# Design review: a minibinder against a thioredoxin family protein

The target is a thioredoxin family protein from the FCB group.

Target sequence: MQTLRTLSLIALAFLFTTSSAFAGTVEVEGEGTPALYVVKVHADWCGSCKALVPILDEVRETMSAEPVLFLTLDVTDADRTGQARLLAAALGIEQHLKTNNKTGLVLIINPSDKTLLETLTKENTADEMVGKIEGHIAETADEDEDMDM

Starting binder sequence: GEEDEEEDYYFTEEDEELYLKRVKKFVKENGISERHAKIAKIVFKKIFSLLKNDPKYHKYARKLVFKLEDGDHTFWLPPLQ

In silico complex, binder last:
Amino acid sequence: MQTLRTLSLIALAFLFTTSSAFAGTVEVEGEGTPALYVVKVHADWCGSCKALVPILDEVRETMSAEPVLFLTLDVTDADRTGQARLLAAALGIEQHLKTNNKTGLVLIINPSDKTLLETLTKENTADEMVGKIEGHIAETADEDEDMDM
Amino acid sequence: GEEDEEEDYYFTEEDEELYLKRVKKFVKENGISERHAKIAKIVFKKIFSLLKNDPKYHKYARKLVFKLEDGDHTFWLPPLQ
Repeated sequence: MQTLRTLSLIALAFLFTTSSAFAGTVEVEGEGTPALYVVKVHADWCGSCKALVPILDEVRETMSAEPVLFLTLDVTDADRTGQARLLAAALGIEQHLKTNNKTGLVLIINPSDKTLLETLTKENTADEMVGKIEGHIAETADEDEDMDM
Repeated sequence: GEEDEEEDYYFTEEDEELYLKRVKKFVKENGISERHAKIAKIVFKKIFSLLKNDPKYHKYARKLVFKLEDGDHTFWLPPLQ
């Protein structure tokens, strides 16, 4: 996969001049599919959910350049639960919302096969979450590199 | 007789086009990064496909209010009229 892109190699040969001057954007391959979903199951009446807010804020800030989709499935009431089910169904992860008898969870999901890789809680520090998420991203990147062969 | 489905309104291609234009305008006006905007667009394309193909969800087309958190941004998307 390097035909017309070899002409871009000339631009790559000028990396010092173009890469940093490129419109401040990250080149996203394909449809920009995230390497991971990080999913908070939230309800306003959930005390553990409140404790997760500052932890996940720190994780998101730390990982702002990583290929991670952070989202919240809000099950506070019937209307929000219906919308959360729609969002989960659209992403192919509605099965994991069926464990919705538990809020205050952070689900790490593989977008390729929709499997649950790990469940985190307020007992995890932001640093622990970052490390675990980075590890899962590395596994996904290895699969993508293998596919590019 | 009386049928609940009289009030149902299926999500259409026209609805999708209107919603995508609003999302695009929101992204531009709020300086959302291209990466985050691309991810959000992918997510909404999947939502729209589901709304078009599964009538049990079409009621939510008029009340779509999602909070998406990707990177350091949170999106609140207004409902369609």

Nothing here is measured: all structures and effects on binding are a model's predictions.

## The first strand and second helix

When leucine 68 to isoleucine and aspartate 70 to valine are introduced into the starting binder, predicted binding improves. On the binder's first strand, residue 68 moves from target Leu87 to Leu69, while residue 70 stays marginal. Binder Arg35 gains hydrogen bonds to the backbone of target Glu31 and Thr33, and binder Tyr57 loses its bond to target Glu94. The mutations' contributions cannot be separated, and this candidate becomes the parent sequence.

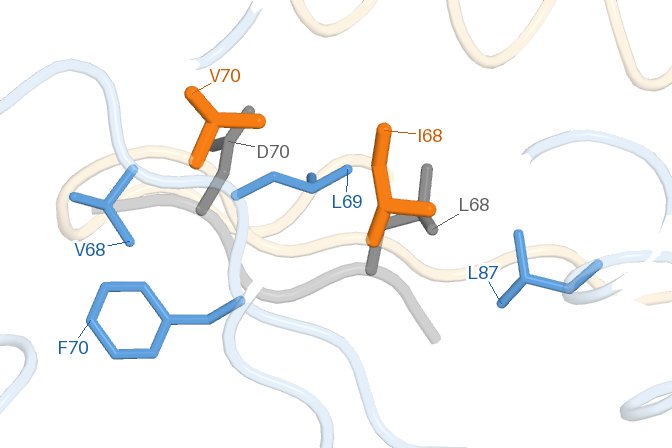
Leucine 68 to isoleucine and aspartate 70 to valine, old side chains gray and new orange, with target Val68, Leu69, Phe70 and Leu87 in blue. In every panel, a dashed line is a polar contact in that particular model; only those that persist from model to model count as bonds in the text.

The next candidate combines leucine 51 to phenylalanine with aspartate 72 to threonine, and is predicted to bind far more weakly than the parent sequence. Residue 51, on the second helix, still meets target Leu86, but loop residue 72 loosens from target Ser64. The binder shifts, its Arg35 loses the newly gained bonds, and the pair is dropped.

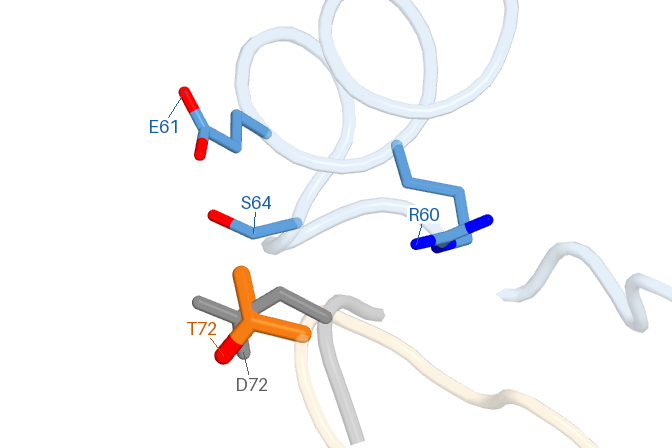
Aspartate 72 to threonine near target Arg60, Glu61 and Ser64, with the old binder overlaid on the new pose.

Modelled binding by the isoleucine 39 to leucine variant trails that of the parent sequence. From the second helix, isoleucine rests against target Gly32, Pro34 and Pro67, whereas leucine keeps only Pro34, and binder Arg35 again loses backbone bonds. Both side chains are hydrophobic, so shape probably decides the fit against these target loops.

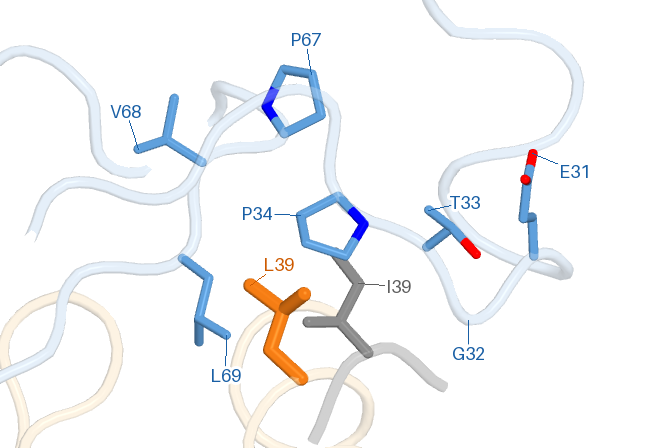
Isoleucine 39 to leucine beside target Gly32, Pro34 and Pro67.

Arginine 35 to isoleucine with isoleucine 42 to threonine: predicted binding holds steady. On the second helix, residue 35 gives up hydrogen bonds to the backbone of target Gly30, Glu31 and Thr33. Residue 42 keeps its contact with target Gly32 and adds a bond to the Glu31 backbone, which may compensate. Neither mutation is kept.

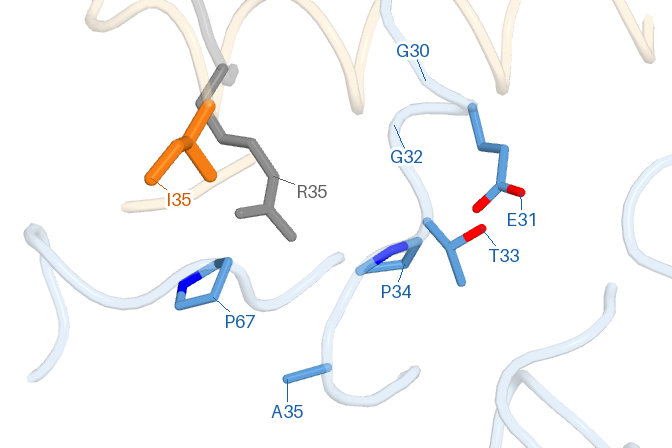
Arginine 35 to isoleucine beside target Gly30, Glu31, Thr33 and Pro67.

Consider lysine 46 to arginine with histidine 73 to lysine. The pair makes no appreciable difference to computed binding and is set aside. Like lysine, the second-helix arginine lies against target Ala90, though its positive charge is close to target Lys114. Residue 73, on the second strand, has no lasting target contact in either form.

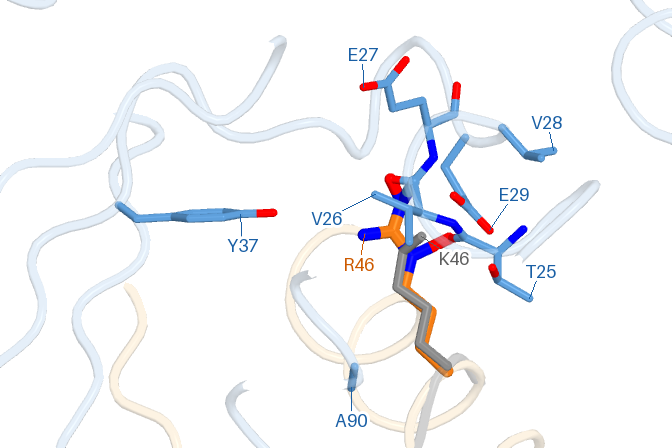
Lysine 46 to arginine near target Val28, Tyr37 and Ala90.

When arginine 35 to leucine and phenylalanine 66 to tyrosine enter the parent sequence, predicted binding weakens. Leucine still touches target Pro67, but its side chain cannot make arginine's hydrogen bonds. On the first strand, residue 66 trades hydrophobic target Leu86 for polar Gln83. Either change could be responsible.

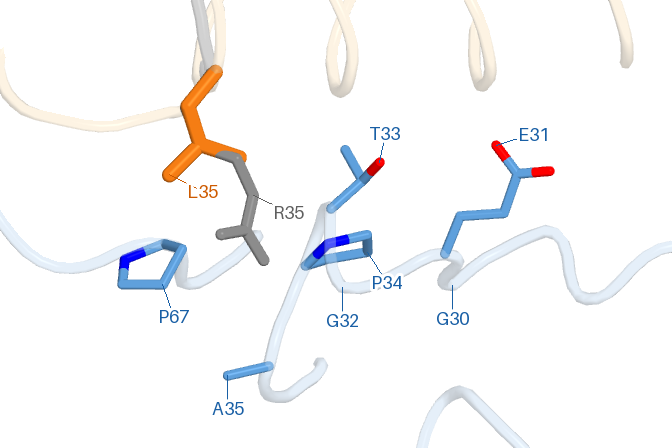
Arginine 35 to leucine beside target Gly30, Glu31, Thr33 and Pro67.

Evaluated alone, arginine 35 to tyrosine gives a binder expected to bind more weakly than the parent sequence. The ring only grazes target Pro34, Pro67 and Val68, the bonds to the target backbone vanish, and binder His36 and Ile39 also lose contacts. Arginine's flexible reach and hydrogen-bond donors seem better suited to this loop.

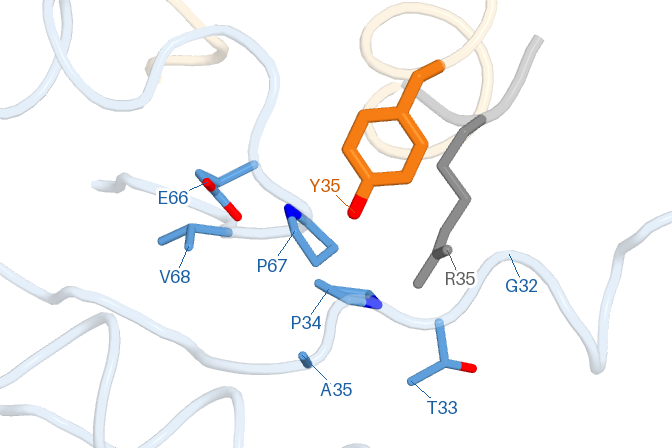
Arginine 35 to tyrosine beside target Pro34, Pro67 and Val68.

## The interface rim and the target's helical face

Predicted binding by the histidine 73 to asparagine variant resembles that of the parent sequence, which is retained. Neither side chain engages the target consistently. A backbone hydrogen bond appears between binder Gly71 and target Val68, without evident benefit.

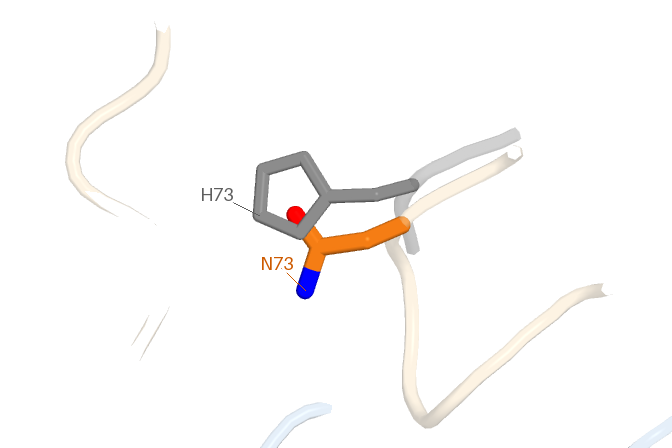
Histidine 73 to asparagine, with no target residue near enough to draw.

Aspartate 72 to glutamine: computed binding stays level, and the mutation is not adopted. Both residues lean on target Ser64, which suggests that this binder loop does not need the negative charge.

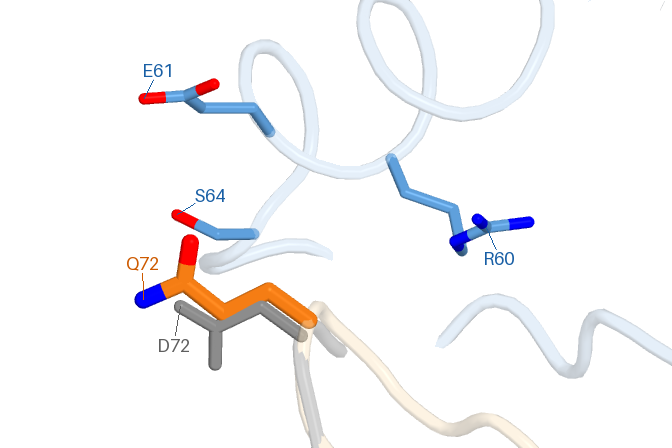
Aspartate 72 to glutamine near target Arg60, Glu61 and Ser64.

Now take tyrosine 60 to glutamine, on the third helix. It leaves predicted binding about the same. Tyrosine lies against target Gly82 and Gln83, while glutamine touches Gly82 and Leu86 and hydrogen bonds with Gln83. Binder Lys63 also gains a salt bridge to target Asp79. The new polar contacts may only repay the cost of shedding water, and tyrosine stays.

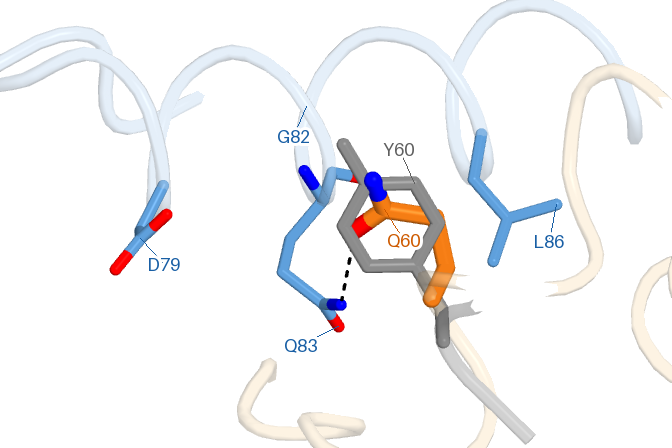
Tyrosine 60 to glutamine beside target Asp79, Gly82, Gln83 and Leu86.

When lysine 46 to arginine and phenylalanine 66 to isoleucine are introduced together, predicted binding improves. Residue 46 remains against target Ala90, now near the like charge of Lys114. Isoleucine reaches target Leu86 and Leu87, where phenylalanine meets only Leu86, plausibly a closer hydrophobic fit. Binder Tyr57 adds contact with target Arg85, and binder Lys63 pairs with target Asp79. Neither mutation is tested alone, and both join the parent sequence.

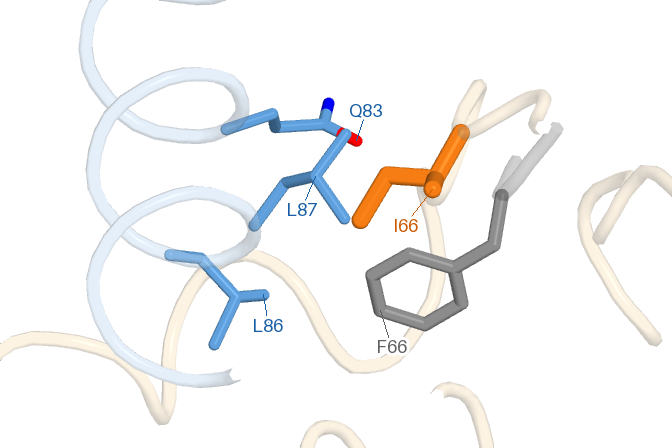
Phenylalanine 66 to isoleucine beside target Gln83, Leu86 and Leu87.

A candidate carrying isoleucine 47 to threonine is predicted to bind more weakly than this new parent sequence. The second-helix residue still touches target Leu86, but binder Ile66 loses its hold on target Leu86 and Leu87. A smaller, polar side chain may undermine the hydrophobic cluster around those leucines.

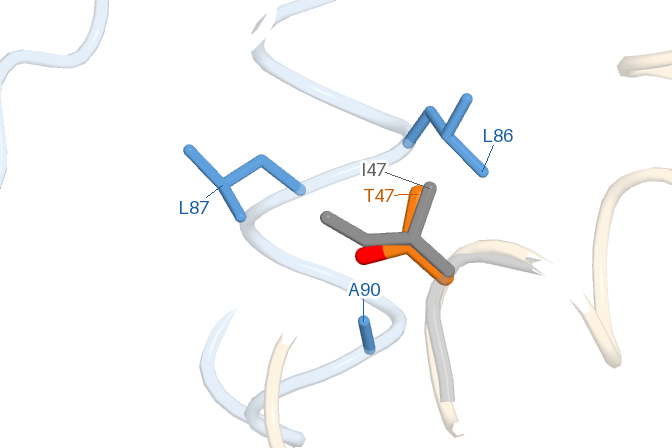
Isoleucine 47 to threonine beside target Leu86, Leu87 and Ala90.

With tyrosine 57 to glutamine and glutamate 69 to isoleucine, modelled binding falls far behind that of the parent sequence. The third-helix tyrosine covers target Arg85 and Leu86, whereas glutamine merely brushes Leu86, which binder Ile66 also releases. Strand residue 69 keeps its contacts with target Arg60 and Phe70, including the backbone bond to Phe70, but no longer offers a charge complementary to Arg60. Lost packing and lost charge may both matter.

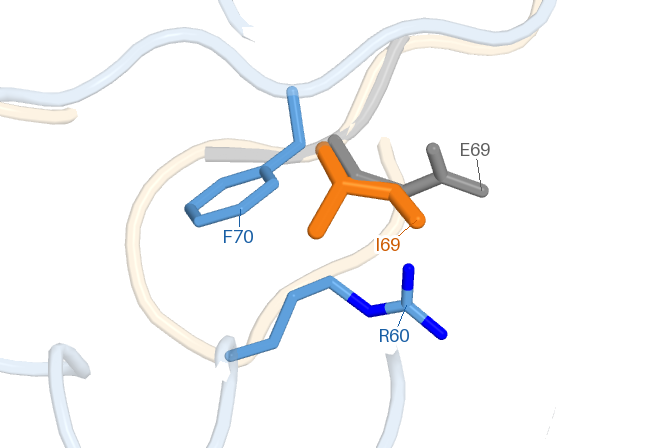
Glutamate 69 to isoleucine beside target Arg60 and Phe70, with the old binder overlaid on the new pose.

## The target's proline-bearing loops

Lysine 38 to glutamate with isoleucine 39 to leucine: predicted binding deteriorates sharply. Second-helix residue 38 keeps target Gly32 but leaves Glu31, possibly through charge repulsion. Residue 39 loses target Gly32 and Leu69 while gaining Thr33. Leucine alone is unfavorable in an earlier parent sequence, so glutamate cannot be assigned the whole loss.

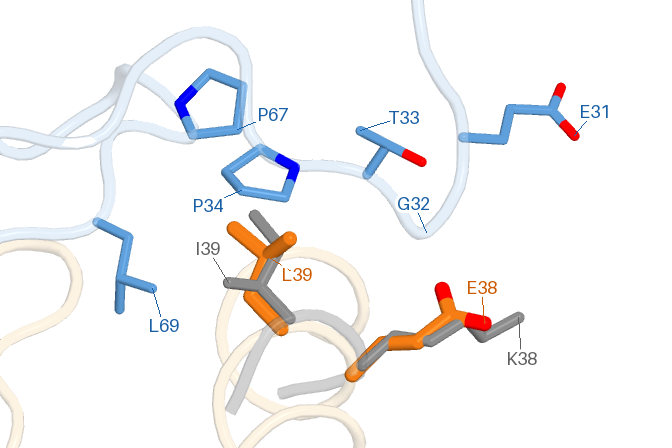
Lysine 38 to glutamate and isoleucine 39 to leucine beside target Glu31, Gly32, Pro34 and Pro67.

Consider arginine 35 to tryptophan. It hurts predicted binding badly. The ring adds contacts with target Pro34, Val68 and Leu69, and bonds to the backbone of Gly32 in place of Thr33. However, the binder repositions and its Ile39 leaves target Gly32 and Pro34, suggesting that the bulk fits only at its neighbors' expense.

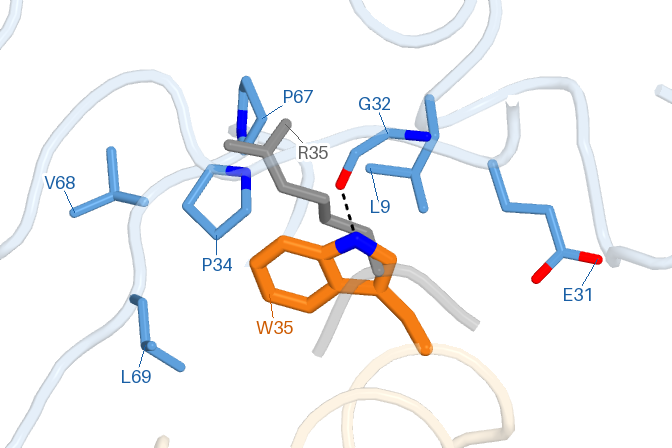
Arginine 35 to tryptophan among target Glu31, Gly32, Pro34, Pro67 and Leu69.

When isoleucine 39 to tyrosine is introduced, computed binding weakens. Tyrosine retains all of isoleucine's partners and adds target Thr33, yet binder Ile66 separates from target Leu86 and Leu87. Accommodating the larger ring here may disturb packing elsewhere, and isoleucine stays.

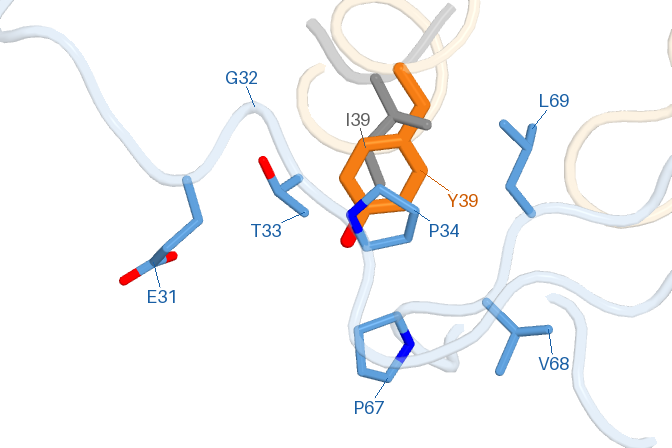
Isoleucine 39 to tyrosine among target Gly32, Thr33, Pro34, Pro67 and Leu69.

## The binder's first strand, adjoining loop and third helix

The aspartate 72 to glycine candidate is predicted to bind more strongly and becomes the parent sequence. Aspartate only skims target Arg60, Glu61 and Ser64, and glycine only Ser64, so contacts do not explain the gain. Glycine may let the loop between the binder's strands turn more easily.

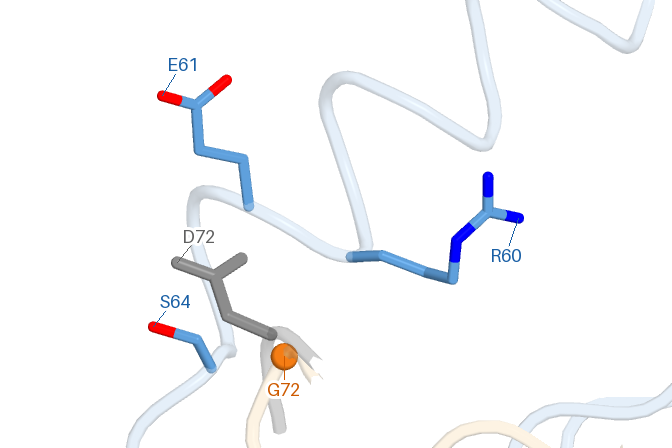
Aspartate 72 to glycine near target Arg60, Glu61 and Ser64.

With isoleucine 66 to serine and glycine 71 to glutamine, predicted binding trails that of the parent sequence by a wide margin. Serine gives up target Leu86 and Leu87, while its backbone bonds to Gln83. Loop residue 71, previously at the fringe, now bonds to the backbone of target Val68 and Phe70, and the binder shifts. These polar bonds apparently cannot offset the lost packing and altered seating.

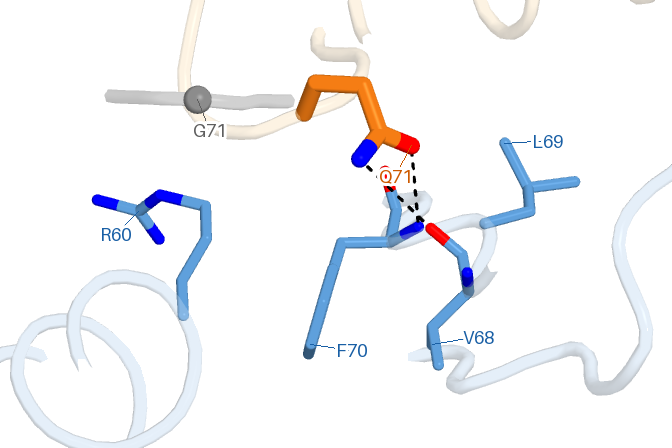
Glycine 71 to glutamine beside target Val68, Leu69 and Phe70, with the old binder overlaid on the new pose.

Tyrosine 57 to proline: modelled binding declines, and the parent sequence stands. Proline makes no lasting contact where tyrosine covers target Arg85 and Leu86, and binder Ile66 also loses that leucine. Besides removing the ring, proline may distort the third helix.

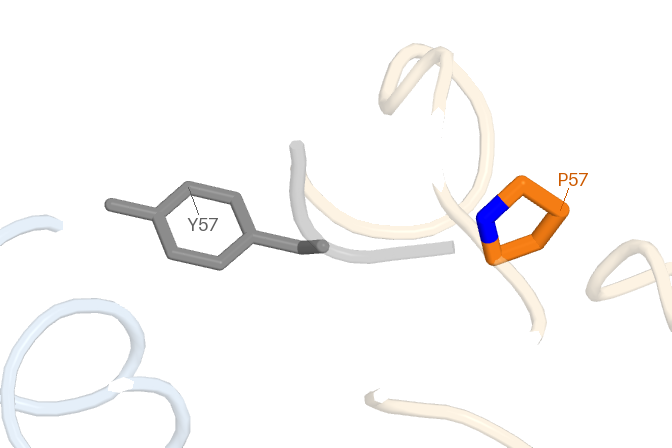
Tyrosine 57 to proline, with the old binder overlaid on the new pose and no target residue near enough to draw.

## The whole interface

The best design carries lysine 46 to arginine, phenylalanine 66 to isoleucine, leucine 68 to isoleucine, aspartate 70 to valine and aspartate 72 to glycine. It is predicted to bind far better than the starting binder, with a confidently modelled interface.

Final binder sequence: GEEDEEEDYYFTEEDEELYLKRVKKFVKENGISERHAKIAKIVFKRIFSLLKNDPKYHKYARKLVIKIEVGGHTFWLPPLQ

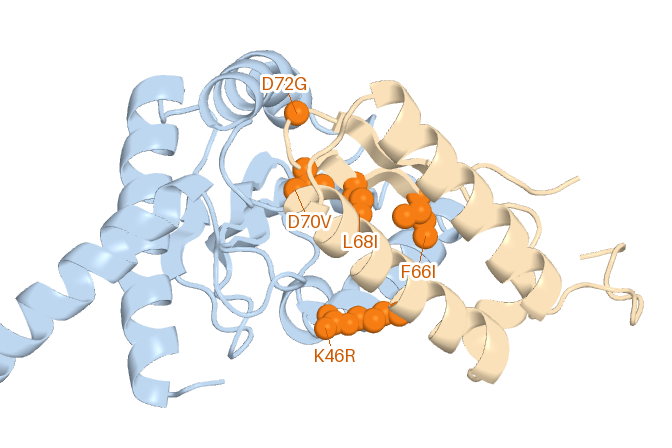
The final complex, target pale blue and binder pale orange, with side chains that differ from the start as orange spheres.

The predictions favor hydrophobic cover over target Leu86, Leu87 and Ala90, supplied by binder Ile47, Leu50, Leu51, Tyr57, Ile66 and Ile68. Many poorer candidates lose the contact between binder residue 66 and target Leu86, even when mutated elsewhere.

At the target's loops, they favor binder Ile39 against the prolines, a flexible donor such as Arg35 for the exposed backbone, and a positive Lys38 beside target Glu31. Binder Glu69 pairs with the backbone of target Phe70 and the charge of target Arg60. Glycine is preferred at binder position 72, while position 73 appears tolerant.

The predictions argue against aromatic rings at binder positions 35 and 39, leucine at 39, threonine at 47 and proline at 57. Paired mutations also cast doubt on a negative charge at 38 and polar groups at 66. Extra contacts are not favored when they displace the existing packing on the target's leucines and prolines.